Q: What chemical problem does this site on bacterial glutaredoxin arsenate reductase pose?

A: Its largely helical surface mixes oily side chains with charged ones, so a binder has to cover the former without stranding the latter. Nothing here is measured: a prediction model computes every structure and judges every outcome.

Q: The target sequence is METRNEGIVMTEKVYNVLFLCTGNSARSVMAEALVSTMGKGRFRGFSASSHPGGCVNPFAIEQIEATGYPLDKLRSKSWDEFGTADAPHMDFVITVCDNAAGEVCPYWPGHPLSAHWGFEDPAAATGTDEEKRAVFHKVFRQIMTRMNVFVSLPLHMLEKNAIQQEIKAIGKSAV

The starting minibinder is MAFNKSDFDARVEPAEQTRDRAEEILEALQESGIDTEQYRIILKILMKVFRKINEYLEEEEEQ

Co-folded model of the target and the binder:
Amino acid sequence: METRNEGIVMTEKVYNVLFLCTGNSARSVMAEALVSTMGKGRFRGFSASSHPGGCVNPFAIEQIEATGYPLDKLRSKSWDEFGTADAPHMDFVITVCDNAAGEVCPYWPGHPLSAHWGFEDPAAATGTDEEKRAVFHKVFRQIMTRMNVFVSLPLHMLEKNAIQQEIKAIGKSAV
Amino acid sequence: MAFNKSDFDARVEPAEQTRDRAEEILEALQESGIDTEQYRIILKILMKVFRKINEYLEEEEEQ
């Protein structure tokens, strides 16, 4: 834990990143945990959906445990929480499943940059629990690959247009 | 199947170190007087190299 906020130099902006999926129980929750831990204090992840199911998938929780992200923060929630006047302003809004890309999103305060990073639905996996874990692990690794590029962007040196181009390119990269 | 904490950290650490070095290089380039377009071109090249490194790391784990 760093104590830089107690000094006279306030040099680092923390970027708020909202990940959206239809149910907010697997992909978006894993992305929230990944950006929050891989970002090393430069990013704060959030997740939400249009149709929250109320609970986080246990196989997603298994993947998140290795990151050290606090498990008590994980909940399935409505994107309506992020459209209110009291909500944190998002710098980025990223959809992680194809259904969310086609949905009519609310207007987001602060005019965040947006991108689509689609991943297969690991909750649709069938078979034994171990076969399901393998699919969750595969999707978790795919999210990590794109997230590594994203958290590596030198955002403070880039114009908004360049950032927009780079985050859209990440969503088209092979995983 | 899931990472343990050690394996997760090992996967993330090389990317973090690469990012720190890339930022140092980009800052030095900005101080040298290159223009914004040259900077954007170099950044795109570095991001492609970074993606290739991640592909290599994925292949190593499959072995």

How do they meet?

A: The binder uses an N-terminal loop and two helices. Its F3 and F8 flank target M144, while L26 and L43 lie against the target loop around P154. Edited residues are always the binder's, and the partners they touch are the target's. Each variant is compared with the parent, the best design so far.

Q: How does F3→M/F8→V/Y39→W do? F3 rests on target H137, F140, R141 and M144, F8 on L34, M38, A66, T67 and M144, and Y39 grazes M157 and L158.

A: It ranks worse and is dropped. The model cannot place it reliably. Removing two well-packed rings is a plausible cause, though the tryptophan may contribute.

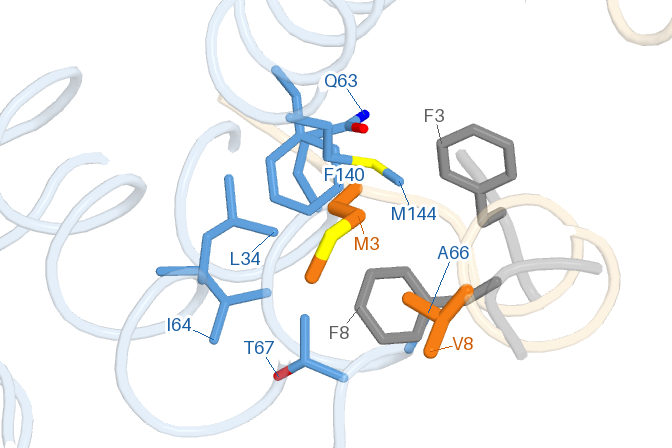
F8→V and F3→M on the parent's pose near target L34, F140 and M144, with old side chains gray, new ones orange and target residues blue. Throughout, dashed lines are the polar contacts of just the one model drawn; the discussion ignores those that don't recur across predictions.

Q: And M1→S/E55→K/E58→V? M1 touches target A134 and H137 and bonds to Q63 through its backbone, E55 has no lasting partner, and E58 pairs with R141.

A: This variant is predicted to bind better and becomes the parent. S1 keeps the Q63 bond and H137 contact, K55 brushes A174, and V58 packs against T145. Nonpolar packing may outweigh an exposed salt bridge, but no edit is isolated.

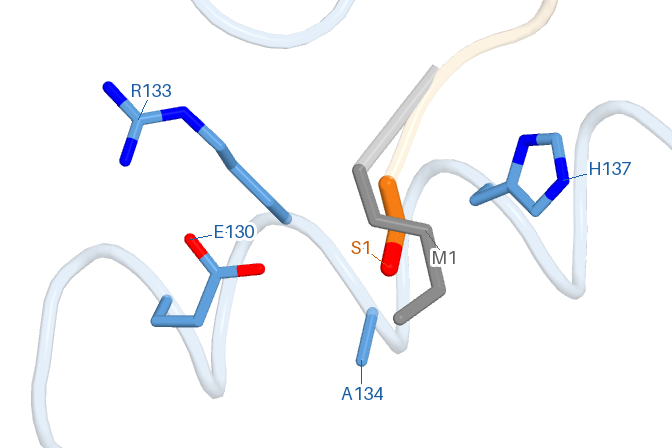
M1→S beside target R133, A134 and H137.

Q: What about A2→T/K44→S/M47→R? A2 skims target E62, Q63 and H137, K44 skims Q165, and M47 lies against E166.

A: It ranks far worse, with no dependable pose, and the parent stays. M47 has the firmest contact of the three, which makes its replacement a suspect.

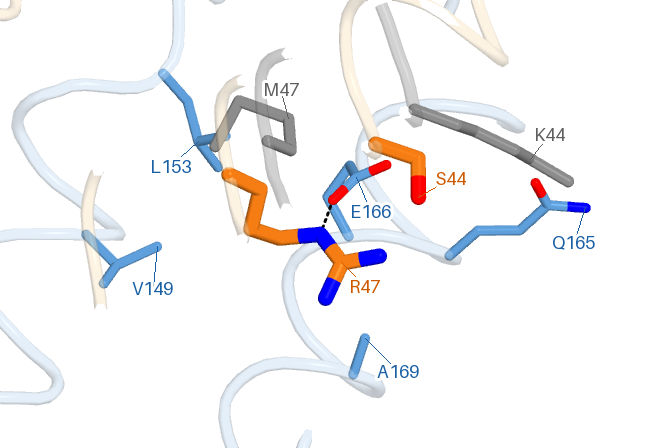
M47→R and K44→S near target L153, Q165 and E166.

Q: S1→K/R11→D/L26→N alters the loop and first helix. S1 meets target Q63 and H137, R11 lies on M144, and L26 on P154 and M157. What follows?

A: By the model, it is far less likely to bind, and it is discarded. No clear pose emerges. Short polar groups at 11 and 26 may be poor cover for methionine and proline.

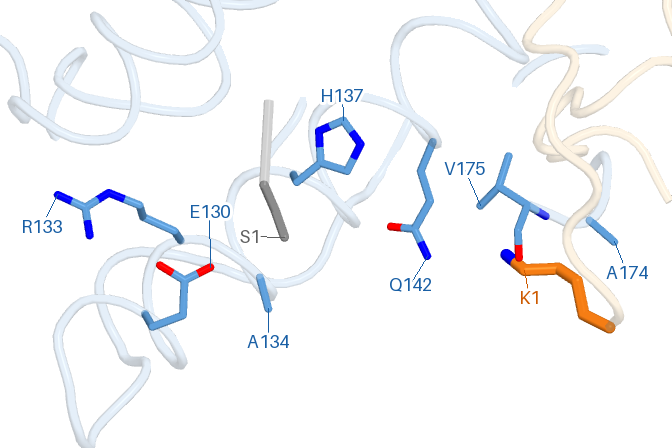
S1→K on the parent's pose, near target R133, A134 and H137.

Q: How about R11→Y/E23→I/N54→V? R11 contacts target M144, E23 contacts P154 and H156, and N54 contacts V149.

A: It ranks better and takes over as parent. Y11 keeps M144 and hydrogen-bonds to T145, I23 adds M157, and V54 adds N148, although S1 loses its contacts. Together the edits probably match these uncharged patches more closely.

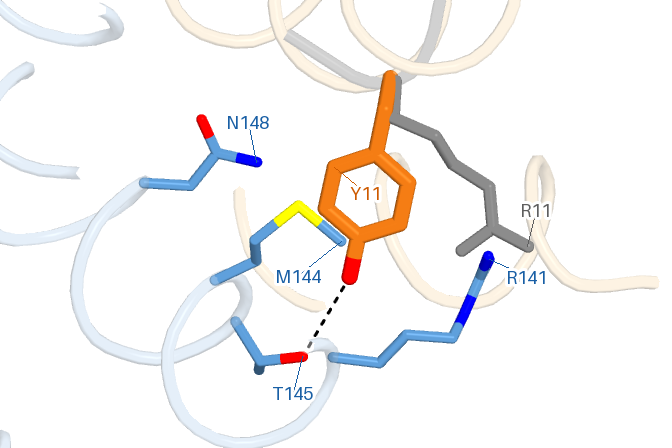
R11→Y among target R141, M144, T145 and N148.

Q: Y11→F/R40→N/M47→R changes Y11's bond to target T145, R40's salt bridge with E159, and M47's packing on P154 and E166. How does it fare?

A: It is predicted to bind far worse and is set aside. F11 keeps only M144, N40 has no regular partner, and R47 forms a salt bridge with E166 but leaves P154. The new ion pair apparently cannot repay the combined losses.

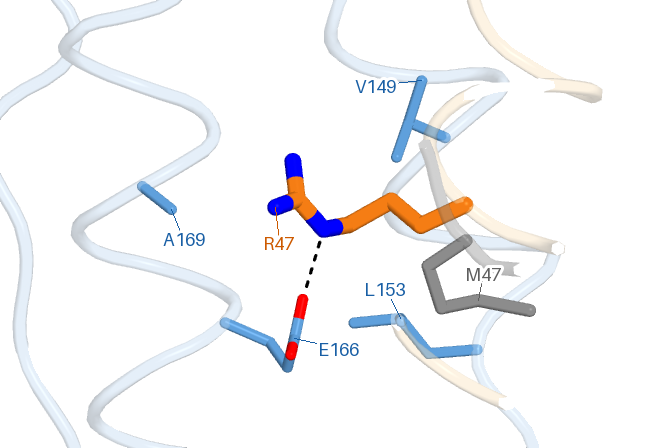
M47→R near target L153 and E166, with the parent laid onto the new pose.

Q: What of R19→E/R51→H/E62→Y? R19 touches target S152 and the like-charged R42, R51 touches V149 and pairs with E166, and binder E62 pairs with R141.

A: It ranks far worse and yields no trustworthy pose, so the parent stands. Glutamate looks suited to R42, but giving up two salt bridges may overwhelm any benefit.

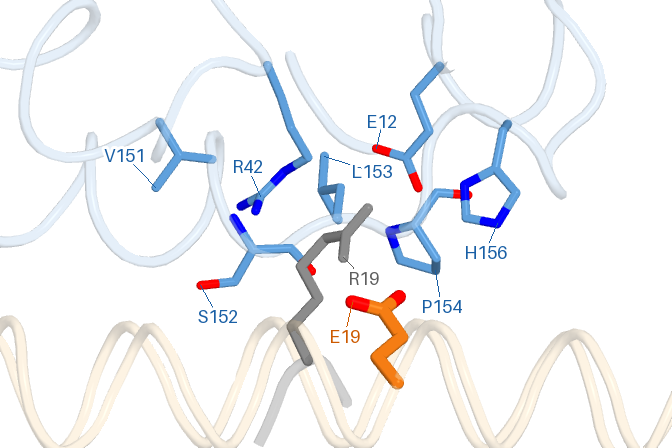
R19→E on the parent's pose, near target E12, R42 and S152.

Q: And L43→I, where the leucine sits against target L158?

A: It ranks about the same, and leucine is retained. Isoleucine also reaches L158, suggesting that this spot accepts either branching pattern.

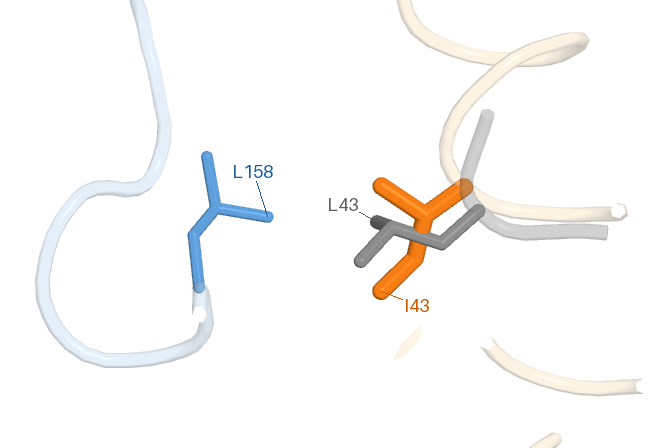
L43→I against target L158.

Q: In E16→M/L26→I/K55→E, E16 pairs with target R42, L26 covers P154 and M157, and K55 bonds to the backbone of A174. What is the result?

A: The model finds it far less likely to bind and offers no firm placement, so it is dropped. The lost salt bridge, the reshaped side chain at 26 and the charge reversal could each matter.

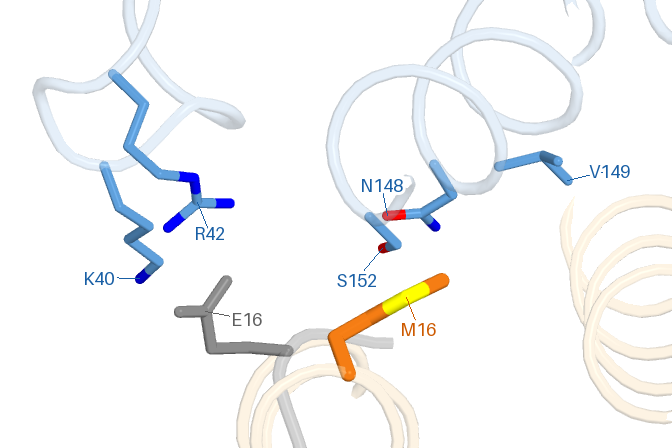
E16→M on the parent's pose, near target K40 and R42.

Q: What does K55→L do alone, given the lysine's bond to target A174?

A: It ranks far better and is the new parent. L55 packs against V149, and binder Y11 now bonds to the backbone of T145. Covering an oily valine is probably worth more than a hydrogen bond to the target's tail.

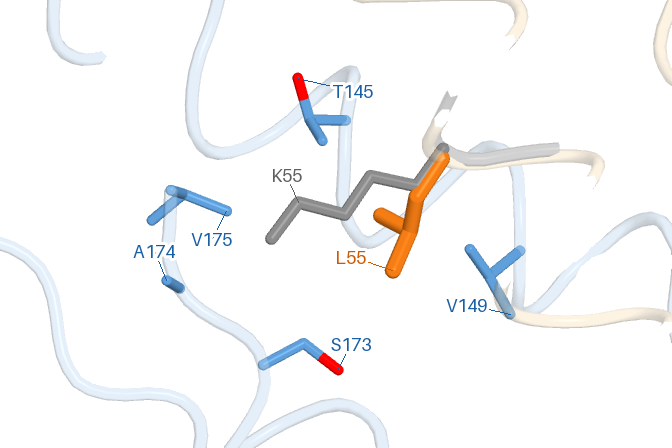
K55→L near target T145, V149 and A174.

Q: And L26→Q, with the leucine resting on target M157?

A: It is predicted to bind far worse, so leucine stays. Glutamine touches both P154 and M157, while Y11 loses its T145 bond. Contact alone seems insufficient: an amide against nonpolar residues gives up water without gaining good partners.

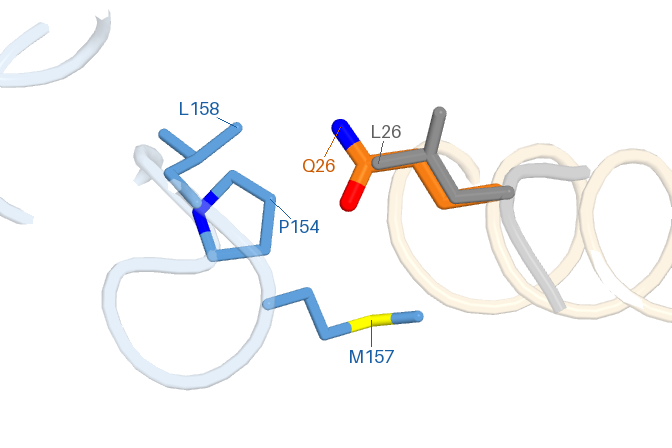
L26→Q beside target P154, M157 and L158.

Q: How does A15→Q/M47→R/L55→S compare? A15 is just within reach of target N148 and S152, M47 lies across P154, L158 and E166, and L55 covers V149.

A: It ranks far worse and is rejected. Q15 meets N148, R47 keeps only a salt bridge to E166, and S55 holds nothing consistently. Losing nonpolar cover at two places on the second helix is the likely cost.

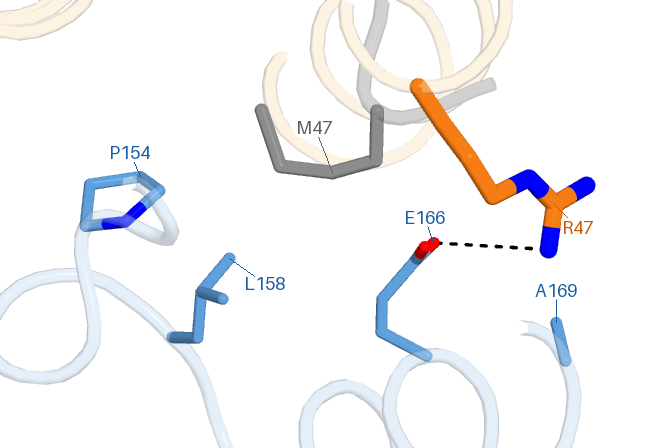
M47→R near target P154, L158 and E166.

Q: What about R40→Y, where the arginine pairs with target E159?

A: By the model, it is less likely to bind, and arginine remains. Tyrosine still lies against E159 but cannot offset its charge, which suggests the salt bridge is useful.

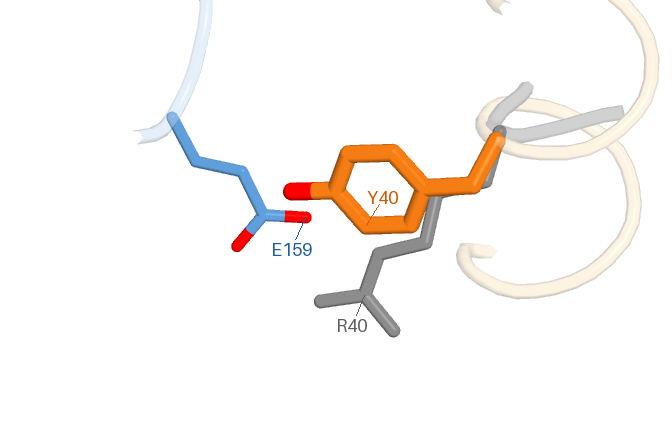
R40→Y beside target E159.

Q: In Y11→E/I23→V/R51→I, Y11 spans target M38, M144, T145 and N148, I23 touches P154, H156 and M157, and R51 meets V149 and E166. How does it do?

A: It ranks far worse, leaving the parent in place. E11 pairs with R141 and keeps M144, V23 retains only H156, and I51 touches V149 and L153 but loses the E166 bridge. Thinner packing and that lost bridge may outweigh the gains.

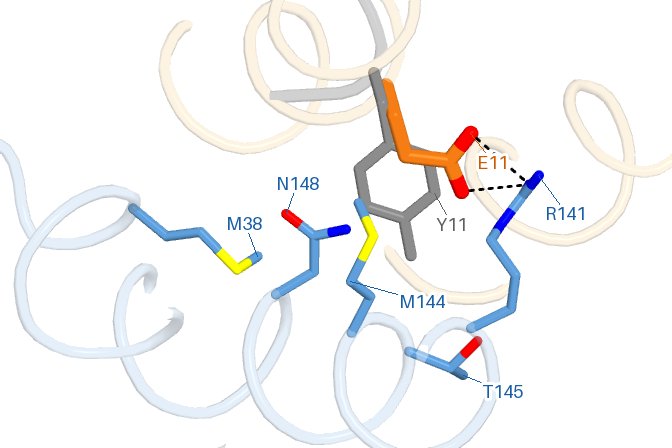
Y11→E among target M38, R141, M144 and N148.

Q: And Y11→N by itself, replacing the same ring and its bond to target T145?

A: This one is predicted to bind better and becomes the parent. N11 keeps M144 and bonds through its backbone to N148. Binder S1 regains Q63 and A15 settles on S152, while F3 and K5 lose contacts around A66 and T67. The smaller residue may let the helix seat differently, though the contacts do not settle why it helps.

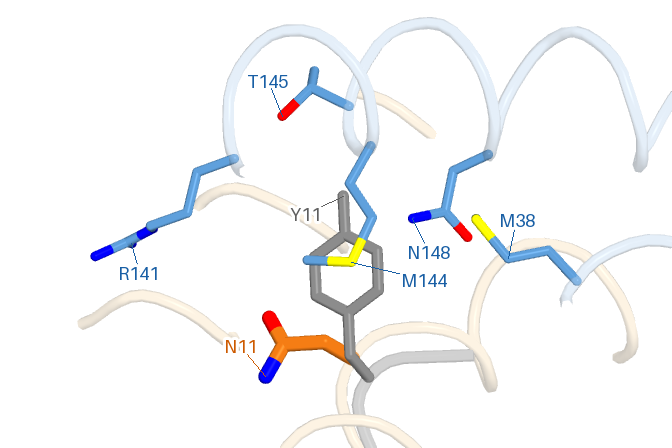
Y11→N among target M38, M144, T145 and N148.

Q: What happens with N11→Y/T18→F/L55→K? N11 meets target M144 and N148, T18 has no regular partner, and L55 covers V149.

A: It ranks far worse and is not kept. Y11 touches M144 and bonds to T145, F18 finds no steady partner, and K55 only brushes A174. Undoing two individually helpful edits probably accounts for the drop.

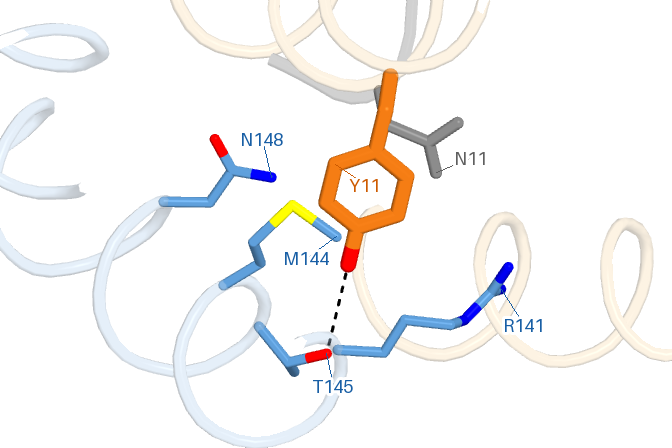
N11→Y near target M144, T145 and N148.

Q: And A2→T/N11→Y/M47→R? A2 skims target E62, Q63 and H137, N11 holds M144 and N148, and M47 spans P154, L158 and E166.

A: It is far less likely to bind, by the model, so the parent holds. The pose shifts: T2 has no lasting contact, Y11 keeps only M144, and R47 moves onto V149. Every variant carrying R47 falls sharply, which points to that edit, although it never appears alone.

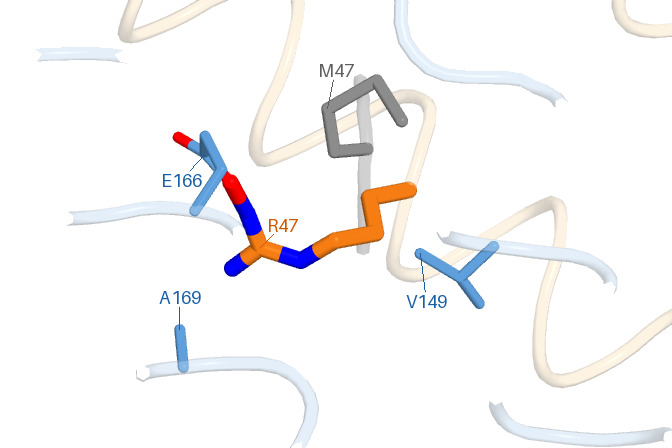
M47→R near target V149, E166 and A169, with the parent laid onto the new pose.

Q: How does K5→L/L55→F/E62→Y fare? K5 grazes target A66 and T67, L55 rests on V149, and binder E62 pairs with R141.

A: It is predicted to bind far worse, has no reliable pose, and is dropped. Phenylalanine may be too bulky at 55, or the lost salt bridge may matter, since both variants with Y62 fall steeply.

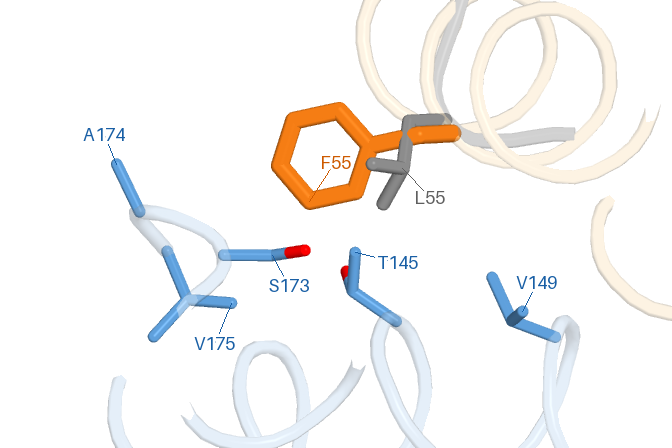
L55→F near target T145, V149 and A174.

Q: Which design is best overall?

A: The parent made by Y11→N ranks far better than the start and has a confidently predicted interface. In all it carries M1→S/R11→N/E23→I/N54→V/E55→L/E58→V, giving SAFNKSDFDANVEPAEQTRDRAIEILEALQESGIDTEQYRIILKILMKVFRKIVLYLVEEEEQ

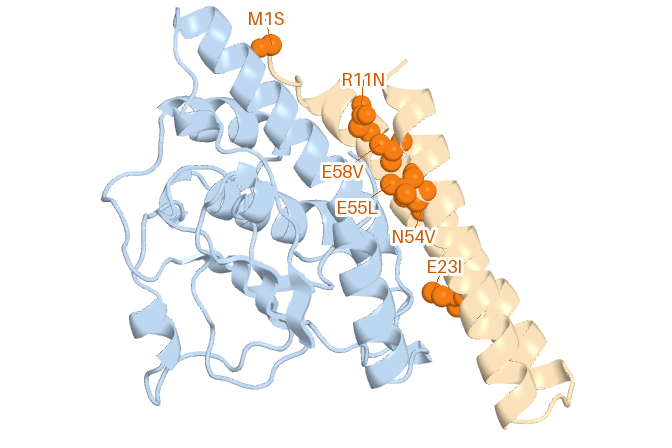
The final complex, with the target pale blue, the binder pale orange and side chains that differ from the start as orange spheres.

Q: What does this target want from a binder?

A: The predictions favor broad nonpolar cover edged by salt bridges. The clearest evidence is for leucine at binder 55, against target V149, and at 26, against M157. Binder 43 takes leucine or isoleucine. Asparagine beats tyrosine at 11, so bulk is not always rewarded, and arginine beats tyrosine at 40, opposite target E159.

Grouped edits give weaker support to the binder's F3 and F8 around target M144, to I23, V54 and V58 as compact nonpolar cover, and to M47 over target P154 and L158. They also favor keeping binder E16, R51 and E62 paired with target R42, E166 and R141, respectively.

The changes to avoid, by these predictions, are polar residues at 26 or 55, probably arginine at 47, and trading established packing for a new salt bridge.